Side-chain swaps in a nanobody against the thioesterase PaaI

This site on the bacterial acyl-coenzyme A thioesterase PaaI posed a problem of mixed chemistry. Its loops offered aspartates, an arginine and exposed backbone, all of which need polar partners when they give up water, while a neighbouring helix and strand offered nonpolar patches. All structures and outcomes here were computed, not measured, so every statement about binding is a prediction from a modelled interface.

Target sequence: MSSIDRDKFARHCGIEILETSEGYAKARMKISNEHLNGLDMTHGGALFSLADTTFAAAANTHDFDAVAVNANVSFLKPTTAGDEVIAEAREVNPRGRLGCVKVDVTDSSGDPVAVFEGLAYRKF

Starting nanobody: QLQLVETGGGLVKPGGSLRLSCVVSGFINSRHAIAWVRQAPGKELEWVSSIFWSDGETYYEDSVKGRFTISTDNAKNTLYLQMSSLKPEDTAVYYCARGLYIQVGEISRYWHWGQGTQVTVSS

In silico complex, binder last:
């Protein structure tokens, strides 16, 4: 089964959306050498990109466009090449112009790797 | 609340043609794709075709390329699937589905579904 992905940066990072539903998205990313920083650990930018892509997917499961206006990430546990990380995005509030989305990033053992909070402006 | 309503199914002989319609009531997010997905008796859901609502870019499963055409009429907020050279293997319930425009050939991308319309291809 072939996959077509117009988000070229997400595709380049190896981000794969696993599930979507209203206000929710789940994605994964296998860490490769191309994701590493100068200490041979997963670059914070790669984890941010995974969380941000998952945030945008969750925020855009509605009958209106939503665009990011703020994002914050906290890095909790290092990962490196060979690891797999999972992001799960869940909207906090269903109504209003500002949509808050929490994204939890975990490794294959279920340990927290990063936590991300995004704020979207809902265009309705 | 957005609704997807399929029409146009029916009985058709092999080699025949049929056009399915899916009326979308509501706003369509600029990041969404709308797809046709089918389920033959006793089979799993099979993605058929998708269109990116914003710019009309289309995608097809290999077995329907050249026989099926997906299109939209933005003024009527309607999606079409023009089917030609129909085969008994195309017999299925056809669903219109909405999802994110990421990996459009993956069924898990579609989270809002119509009720389906039956297409039967037989002598």
């Amino acid at each position: 089964m072939s996959s077509i992905d117009r988000d070229k940066f997400a595709r380049h990072c190896g981000i794969e959306i696993l599930e979507t539903s209203e206000g929710y998205a789940k994605a994964r990313m296998k860490i490769s050498n191309e994701h590493l920083n100068g200490l041979d650990m997963t670059h914070g930018g790669a984890l941010f990109s995974l969380a941000d892509t998952t945030f945008a997917a969750a925020a855009n499961t509605h009958d209106f466009d939503a665009v990011a206006v703020n994002a914050n990430v906290s890095f909790l546990k290092p990962t490196t090449a060979g690891d797999e990380v999972i992001a799960e995005a869940r909207e906090v509030n269903p109504r209003g112009r500002l949509g808050c989305v929490k994204v939890d990033v975990t490794d294959s053992s279920g340990d927290p790797v990063a936590v991300f909070e995004g704020l979207a402006y809902r265009k309705f | 609340q957005l609704q997807l309503v399929e029409t146009g199914g029916g009985l058709v002989k092999p080699g025949g043609s049929l056009r399915l319609s899916c009326v979308v009531s509501g706003f369509i997010n600029s990041r969404h794709a709308i797809a046709w997905v089918r389920q033959a008796p006793g089979k799993e859901l099979e993605w058929v075709s998708s269109i990116f609502w914003s710019d009309g870019e289309t995608y097809y499963e290999d077995s329907v390329k050249g026989r099926f055409t997906i299109s939209t009429d933005n003024a009527k907020n309607t999606l079409y699937l023009q089917m030609s050279s129909l085969k008994p293997e195309d017999t299925a319930v056809y669903y219109c589905a909405r999802g994110l425009y990421i990996q459009v050939g993956e069924i898990s991308r579609y989270w809002h579904w119509g009720q389906g319309t039956q297409v039967t291809v037989s002598s």

Numbering runs sequentially along each chain, without an antibody scheme, and residues belong to the binder unless marked as the target's. In the starting model, CDR1 lay along target N60 to D65, CDR2 met target I4 and R6, and CDR3 reached both target I4 and the strand around target I17.

Mutant 1. The S30->K, R31->Y and G105->H variant was predicted to lose affinity relative to the start. In CDR1, S30 had hydrogen-bonded to target D65 and R31 had rested against target N60, while G105 in CDR3 only grazed target M1 and S2. The mutant could not be placed reliably, so the cause stayed open.

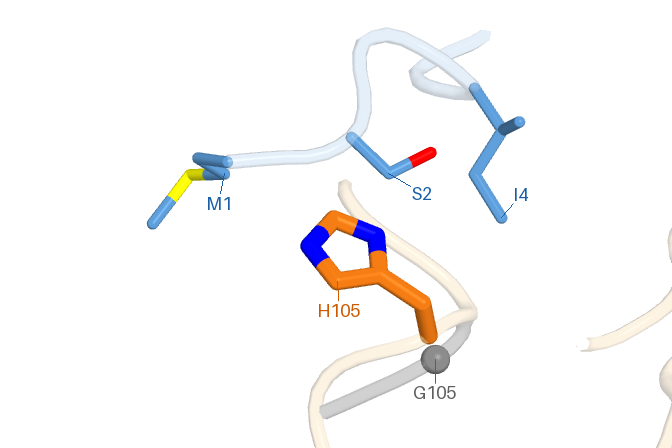
G105->H is shown near target M1, S2 and I4, with the old side chain gray, the new one orange and target residues blue. Here and below, any dashes link polar atoms that lie close in one sampled model; some don't hold up in repeat predictions, and the text doesn't count them.

Mutant 2. Against the running best, still the start, N29->Q, S30->N and R98->Y lost heavily on predicted binding. N29 had hydrogen-bonded to target N60 and the backbone of target H62 and F64, S30 had bonded to target D65, and R98 had formed a salt bridge with target D63. No dependable pose emerged, but lengthening two short polar side chains and removing a positive charge plausibly upset this network.

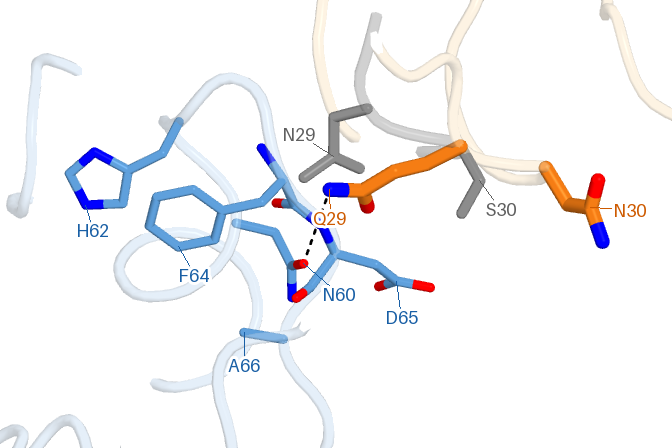
N29->Q and S30->N are shown with target N60, H62, F64, D65 and A66.

Mutant 3. With I102->M engineered into CDR3, the target was predicted to find the binder a far tighter partner. Isoleucine had leaned on target I17, whereas methionine lay against target R6 and D7 and made a backbone-to-backbone hydrogen bond with that arginine. The flexible, unbranched side chain may have let the main chains approach each other. Elsewhere, N29 gained hydrogen bonds to target D65 and the backbone of target N60, while L100 left target A57 and Y101 left target R6. This mutant became the running best.

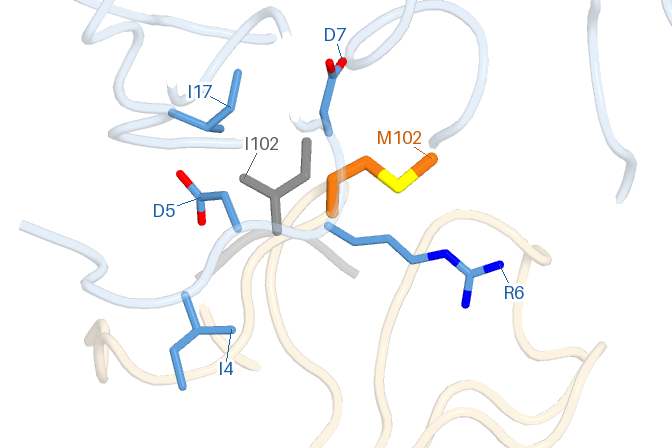
I102->M is shown with target I4, D5, R6, D7 and I17.

Mutant 4. The D55->E variant was expected to lose affinity. This CDR2 position kept its salt bridge with target R6 and even added packing against it, so the contacts did not explain the loss. Glutamate's extra rotatable bond may have been costly to hold in place.

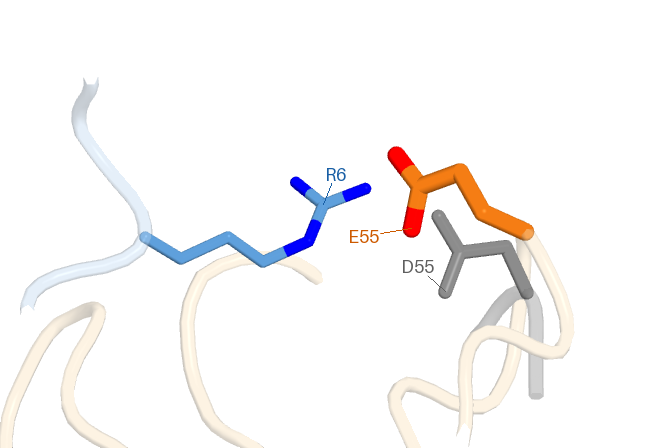
D55->E is shown beside target R6.

Mutant 5. Against the running best, the CDR1 swaps I28->F, R31->Y and A33->G lost by a wide margin on computed binding. R31 had formed a salt bridge with target D65 and a hydrogen bond to the backbone of target A66, and tyrosine retained only the packing against target N60. Positions 28 and 33 had no lasting target contact before or after, so any effect of theirs was probably indirect.

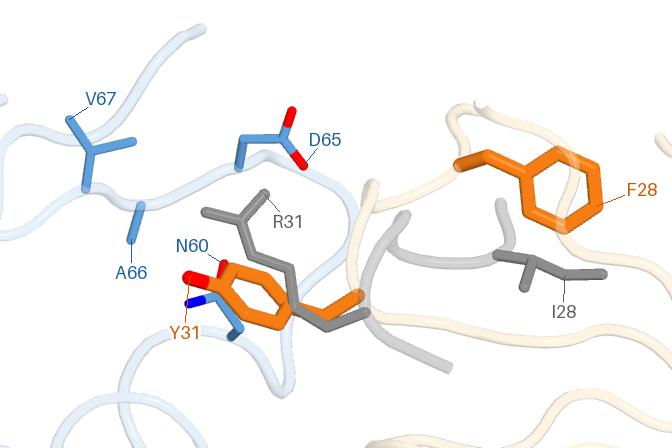
R31->Y and I28->F are shown with target N60, D65, A66 and V67.

Mutant 6. With F27->Y, D55->E and Y101->A built in, the binder was predicted to be a looser partner. Y27 added a hydrogen bond to target D65, and E55 kept the salt bridge with target R6. Alanine at 101, however, gave up the ring's contact with A56 and A57 on the target helix. That may have contributed, although D55->E had already been unfavorable alone.

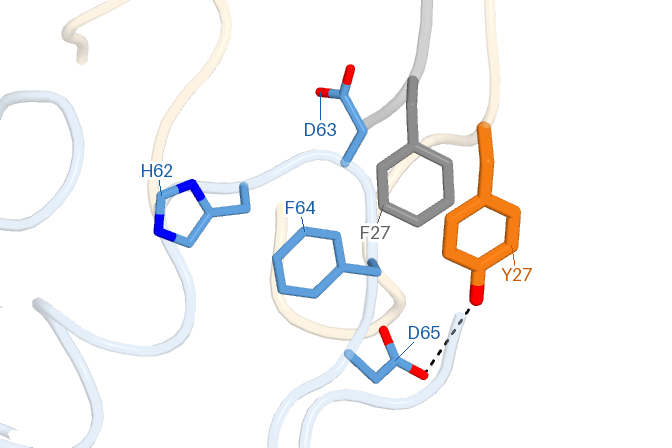
F27->Y is shown with target H62, D63, F64 and D65.

Mutant 7. The variant with R31->Y alone was predicted to lose affinity. Tyrosine again touched target N60 without replacing arginine's bonds to target D65 and A66, and N29 lost the hydrogen bonds gained in mutant 3. A flexible cation appeared to suit this acidic loop better than a neutral ring. The loss was smaller than in mutant 5, suggesting that I28->F, A33->G or both had added to the damage there.

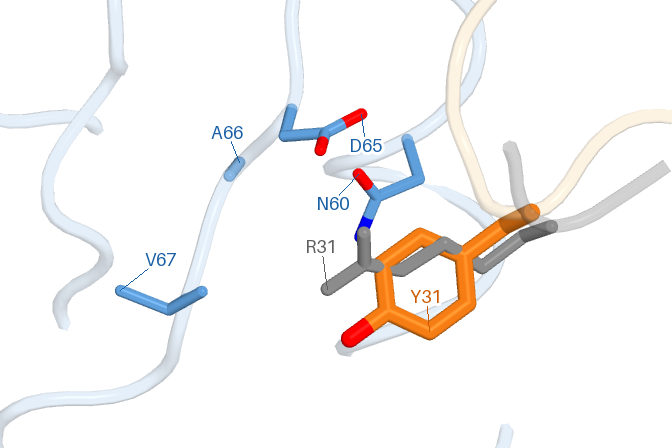
R31->Y is shown with target N60, D65, A66 and V67.

Mutant 8. Against the running best, F52->L, D55->P and Y101->F lost heavily on modelled binding. F52 and D55 had given target R6 an aromatic surface and a countercharge, and Y101 had covered target A56 and A57. The mutant had no trustworthy pose. Proline removed the charge and may have distorted CDR2, but the effects of the swaps could not be separated.

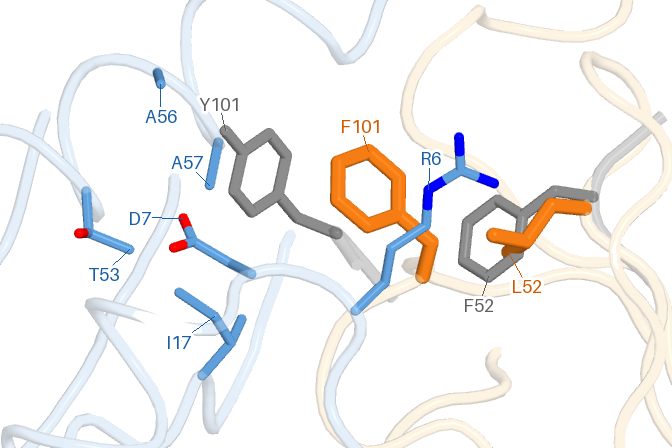
Y101->F and F52->L are overlaid on the earlier pose, with target R6, D7, I17, T53, A56 and A57.

Mutant 9. Given R31->Y, L100->D and Y110->N, the target was expected to find the binder a much looser partner. In CDR3, L100 had sat against target I17 and Y110 against target E19. The new placement was uncertain, but a carboxylate beside a nonpolar isoleucine, or the missing ring at 110, could explain a loss beyond that of R31->Y alone.

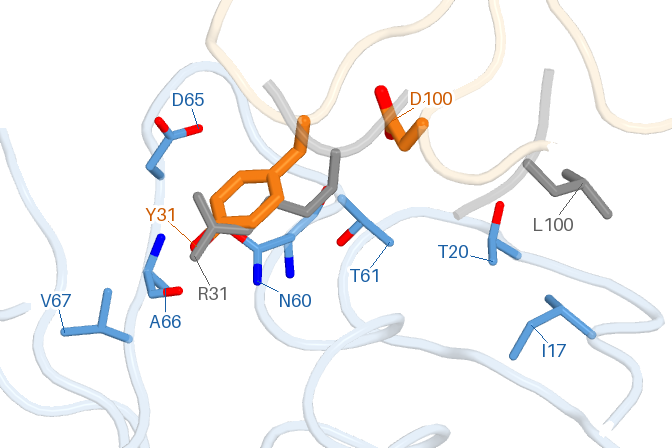
R31->Y and L100->D are overlaid on the earlier pose, with target residues including I17, T20, N60 and D65.

Mutant 10. The H32->Y, Q103->M and W111->G variant was predicted to gain affinity. H32 had only brushed target N60 in the running best, and tyrosine hydrogen-bonded to that residue's backbone. Q103 had skimmed target I4, D5 and I17, and the less polar methionine settled against the first two. Position 111 made no persistent contact either way. I107 also picked up target M1, though N29 lost some hydrogen bonding. Y32 and M103 were both plausible contributors, but neither was isolated. All three swaps joined M102 in the running best.

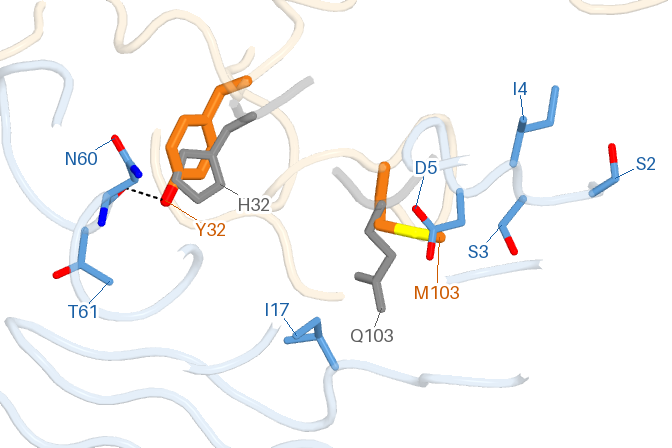
Q103->M and H32->Y are shown with target residues including I4, D5, I17 and N60.

Mutant 11. Against the new running best, Y101->I lost badly on predicted binding. Tyrosine had lain over target A56 and A57, and the mutant could not be positioned with confidence. Alanines leave a shallow surface that a broad ring may cover better than a short branched chain, a reading consistent with mutant 6. Mutant 8 had left open whether the hydroxyl also mattered.

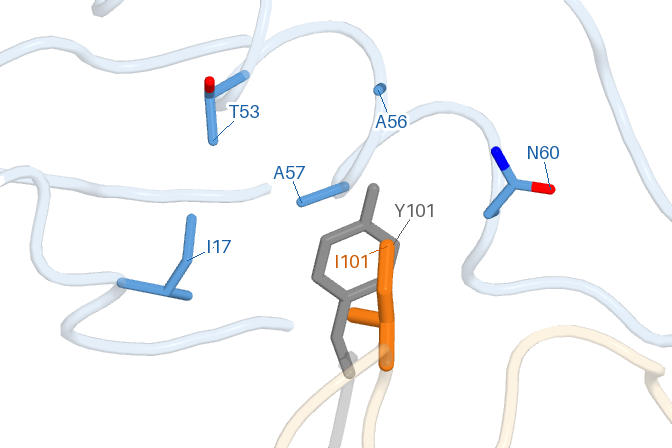
Y101->I is overlaid on the earlier pose, with target I17, T53, A56, A57 and N60.

Mutant 12. With R31->Y introduced into this newer background, the binder was computed to be a looser partner. Here arginine showed no salt bridge, but it still hydrogen-bonded to the backbone of target A66. Tyrosine kept only the contact with target N60, which suggested that this backbone bond was part of arginine's value.

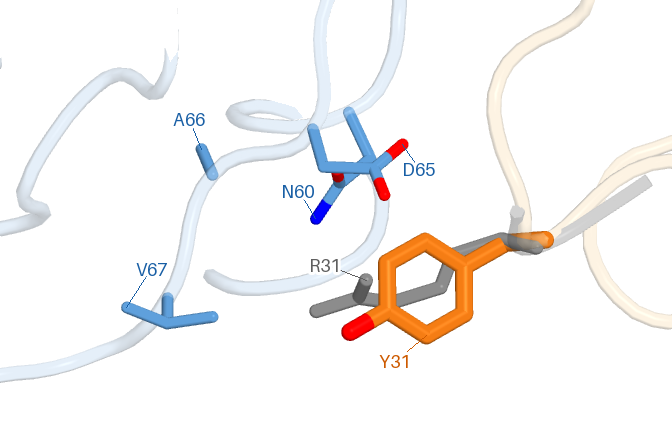
R31->Y is shown beside target N60, D65, A66 and V67.

Mutant 13. The Y59->T, M102->R and R109->Y variant was predicted to suffer a large drop in affinity. Y59 had touched target I4, M102 had paired its backbone with that of target R6, and R109 had bonded to the backbone of target L18. An arginine at 102 might have repelled target R6, but without a reliable pose or a single swap this remained conjecture.

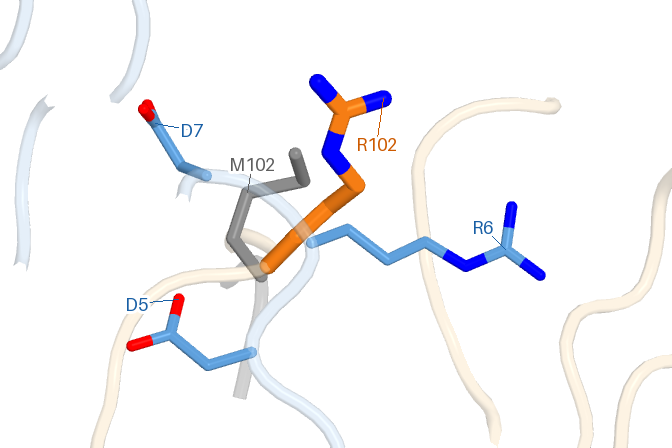
M102->R is shown with target D5, R6 and D7.

Mutant 14. Against the running best, V104->L lost by a large margin on computed binding. Valine had made a main-chain hydrogen bond with the backbone of target I4, whereas leucine held no stable contact, and nearby I107 let go of target M1. Valine's beta branching favors an extended backbone and may have kept CDR3 aligned with the target's N-terminal segment.

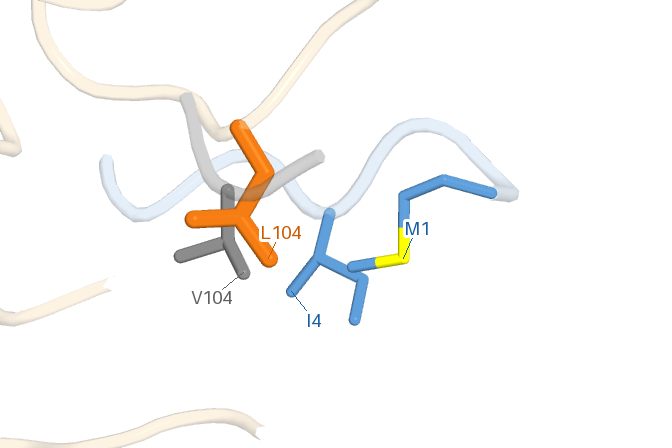
V104->L is shown with target M1 and I4.

Mutant 15. With R31->Y, M103->L and E106->T installed, the target was predicted to find the binder a far looser partner. Y31 touched target N60 and D65 but lacked the bond to target A66. L103 kept target D5 and lost target I4, while the shorter T106 gave up glutamate's hydrogen bond to target S3. I107 also left target M1. The loss exceeded that in mutant 12, so one or both CDR3 swaps probably added to it.

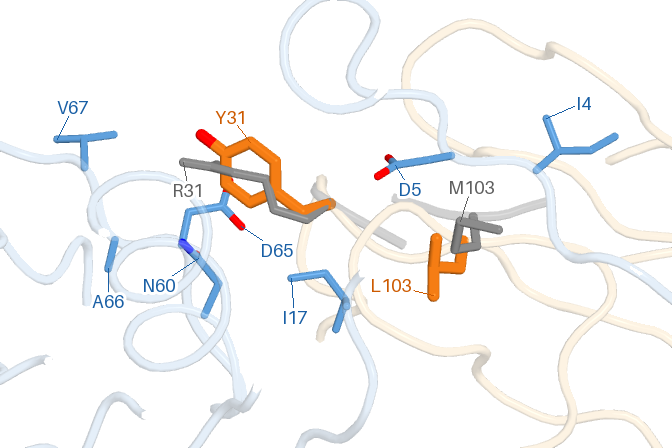
R31->Y and M103->L are shown with target residues including I4, D5, N60, D65 and A66.

The overall best was mutant 10, which carried H32->Y, I102->M, Q103->M and W111->G and was predicted to bind far better than the start.

Final sequence: QLQLVETGGGLVKPGGSLRLSCVVSGFINSRYAIAWVRQAPGKELEWVSSIFWSDGETYYEDSVKGRFTISTDNAKNTLYLQMSSLKPEDTAVYYCARGLYMMVGEISRYGHWGQGTQVTVSS

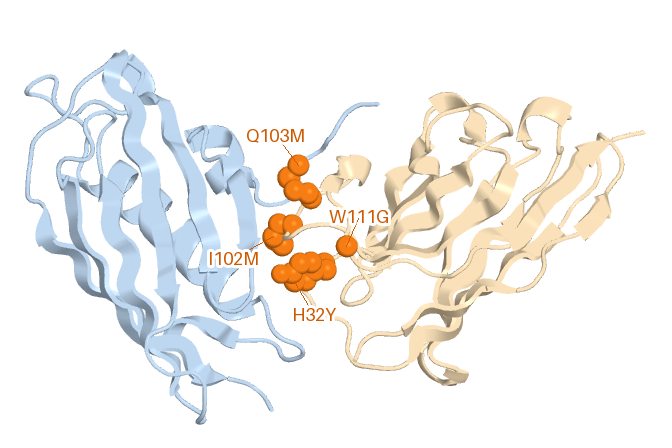
The final complex is shown with the target pale blue, the binder pale orange and the side chains that differ from the start as orange spheres.

The predictions favored a CDR3 that ran along the target's N-terminal segment, with flexible methionine at 102 and compact valine at 104 bonding through their backbones to target R6 and I4. They also favored tyrosine at 101 over the helix alanines, short acidic D55 opposite target R6, and arginine at 31 reaching the backbone of target A66. Single swaps supported each of those choices. Support came only from combined swaps for short polar N29 and S30 at the acidic loop, aromatic Y32 and F52, nonpolar M103 and the long acid E106. The predictions argued against tyrosine at 31, isoleucine at 101 and even one extra carbon at 55 or 104, and less certainly against a charge at 100 or 102.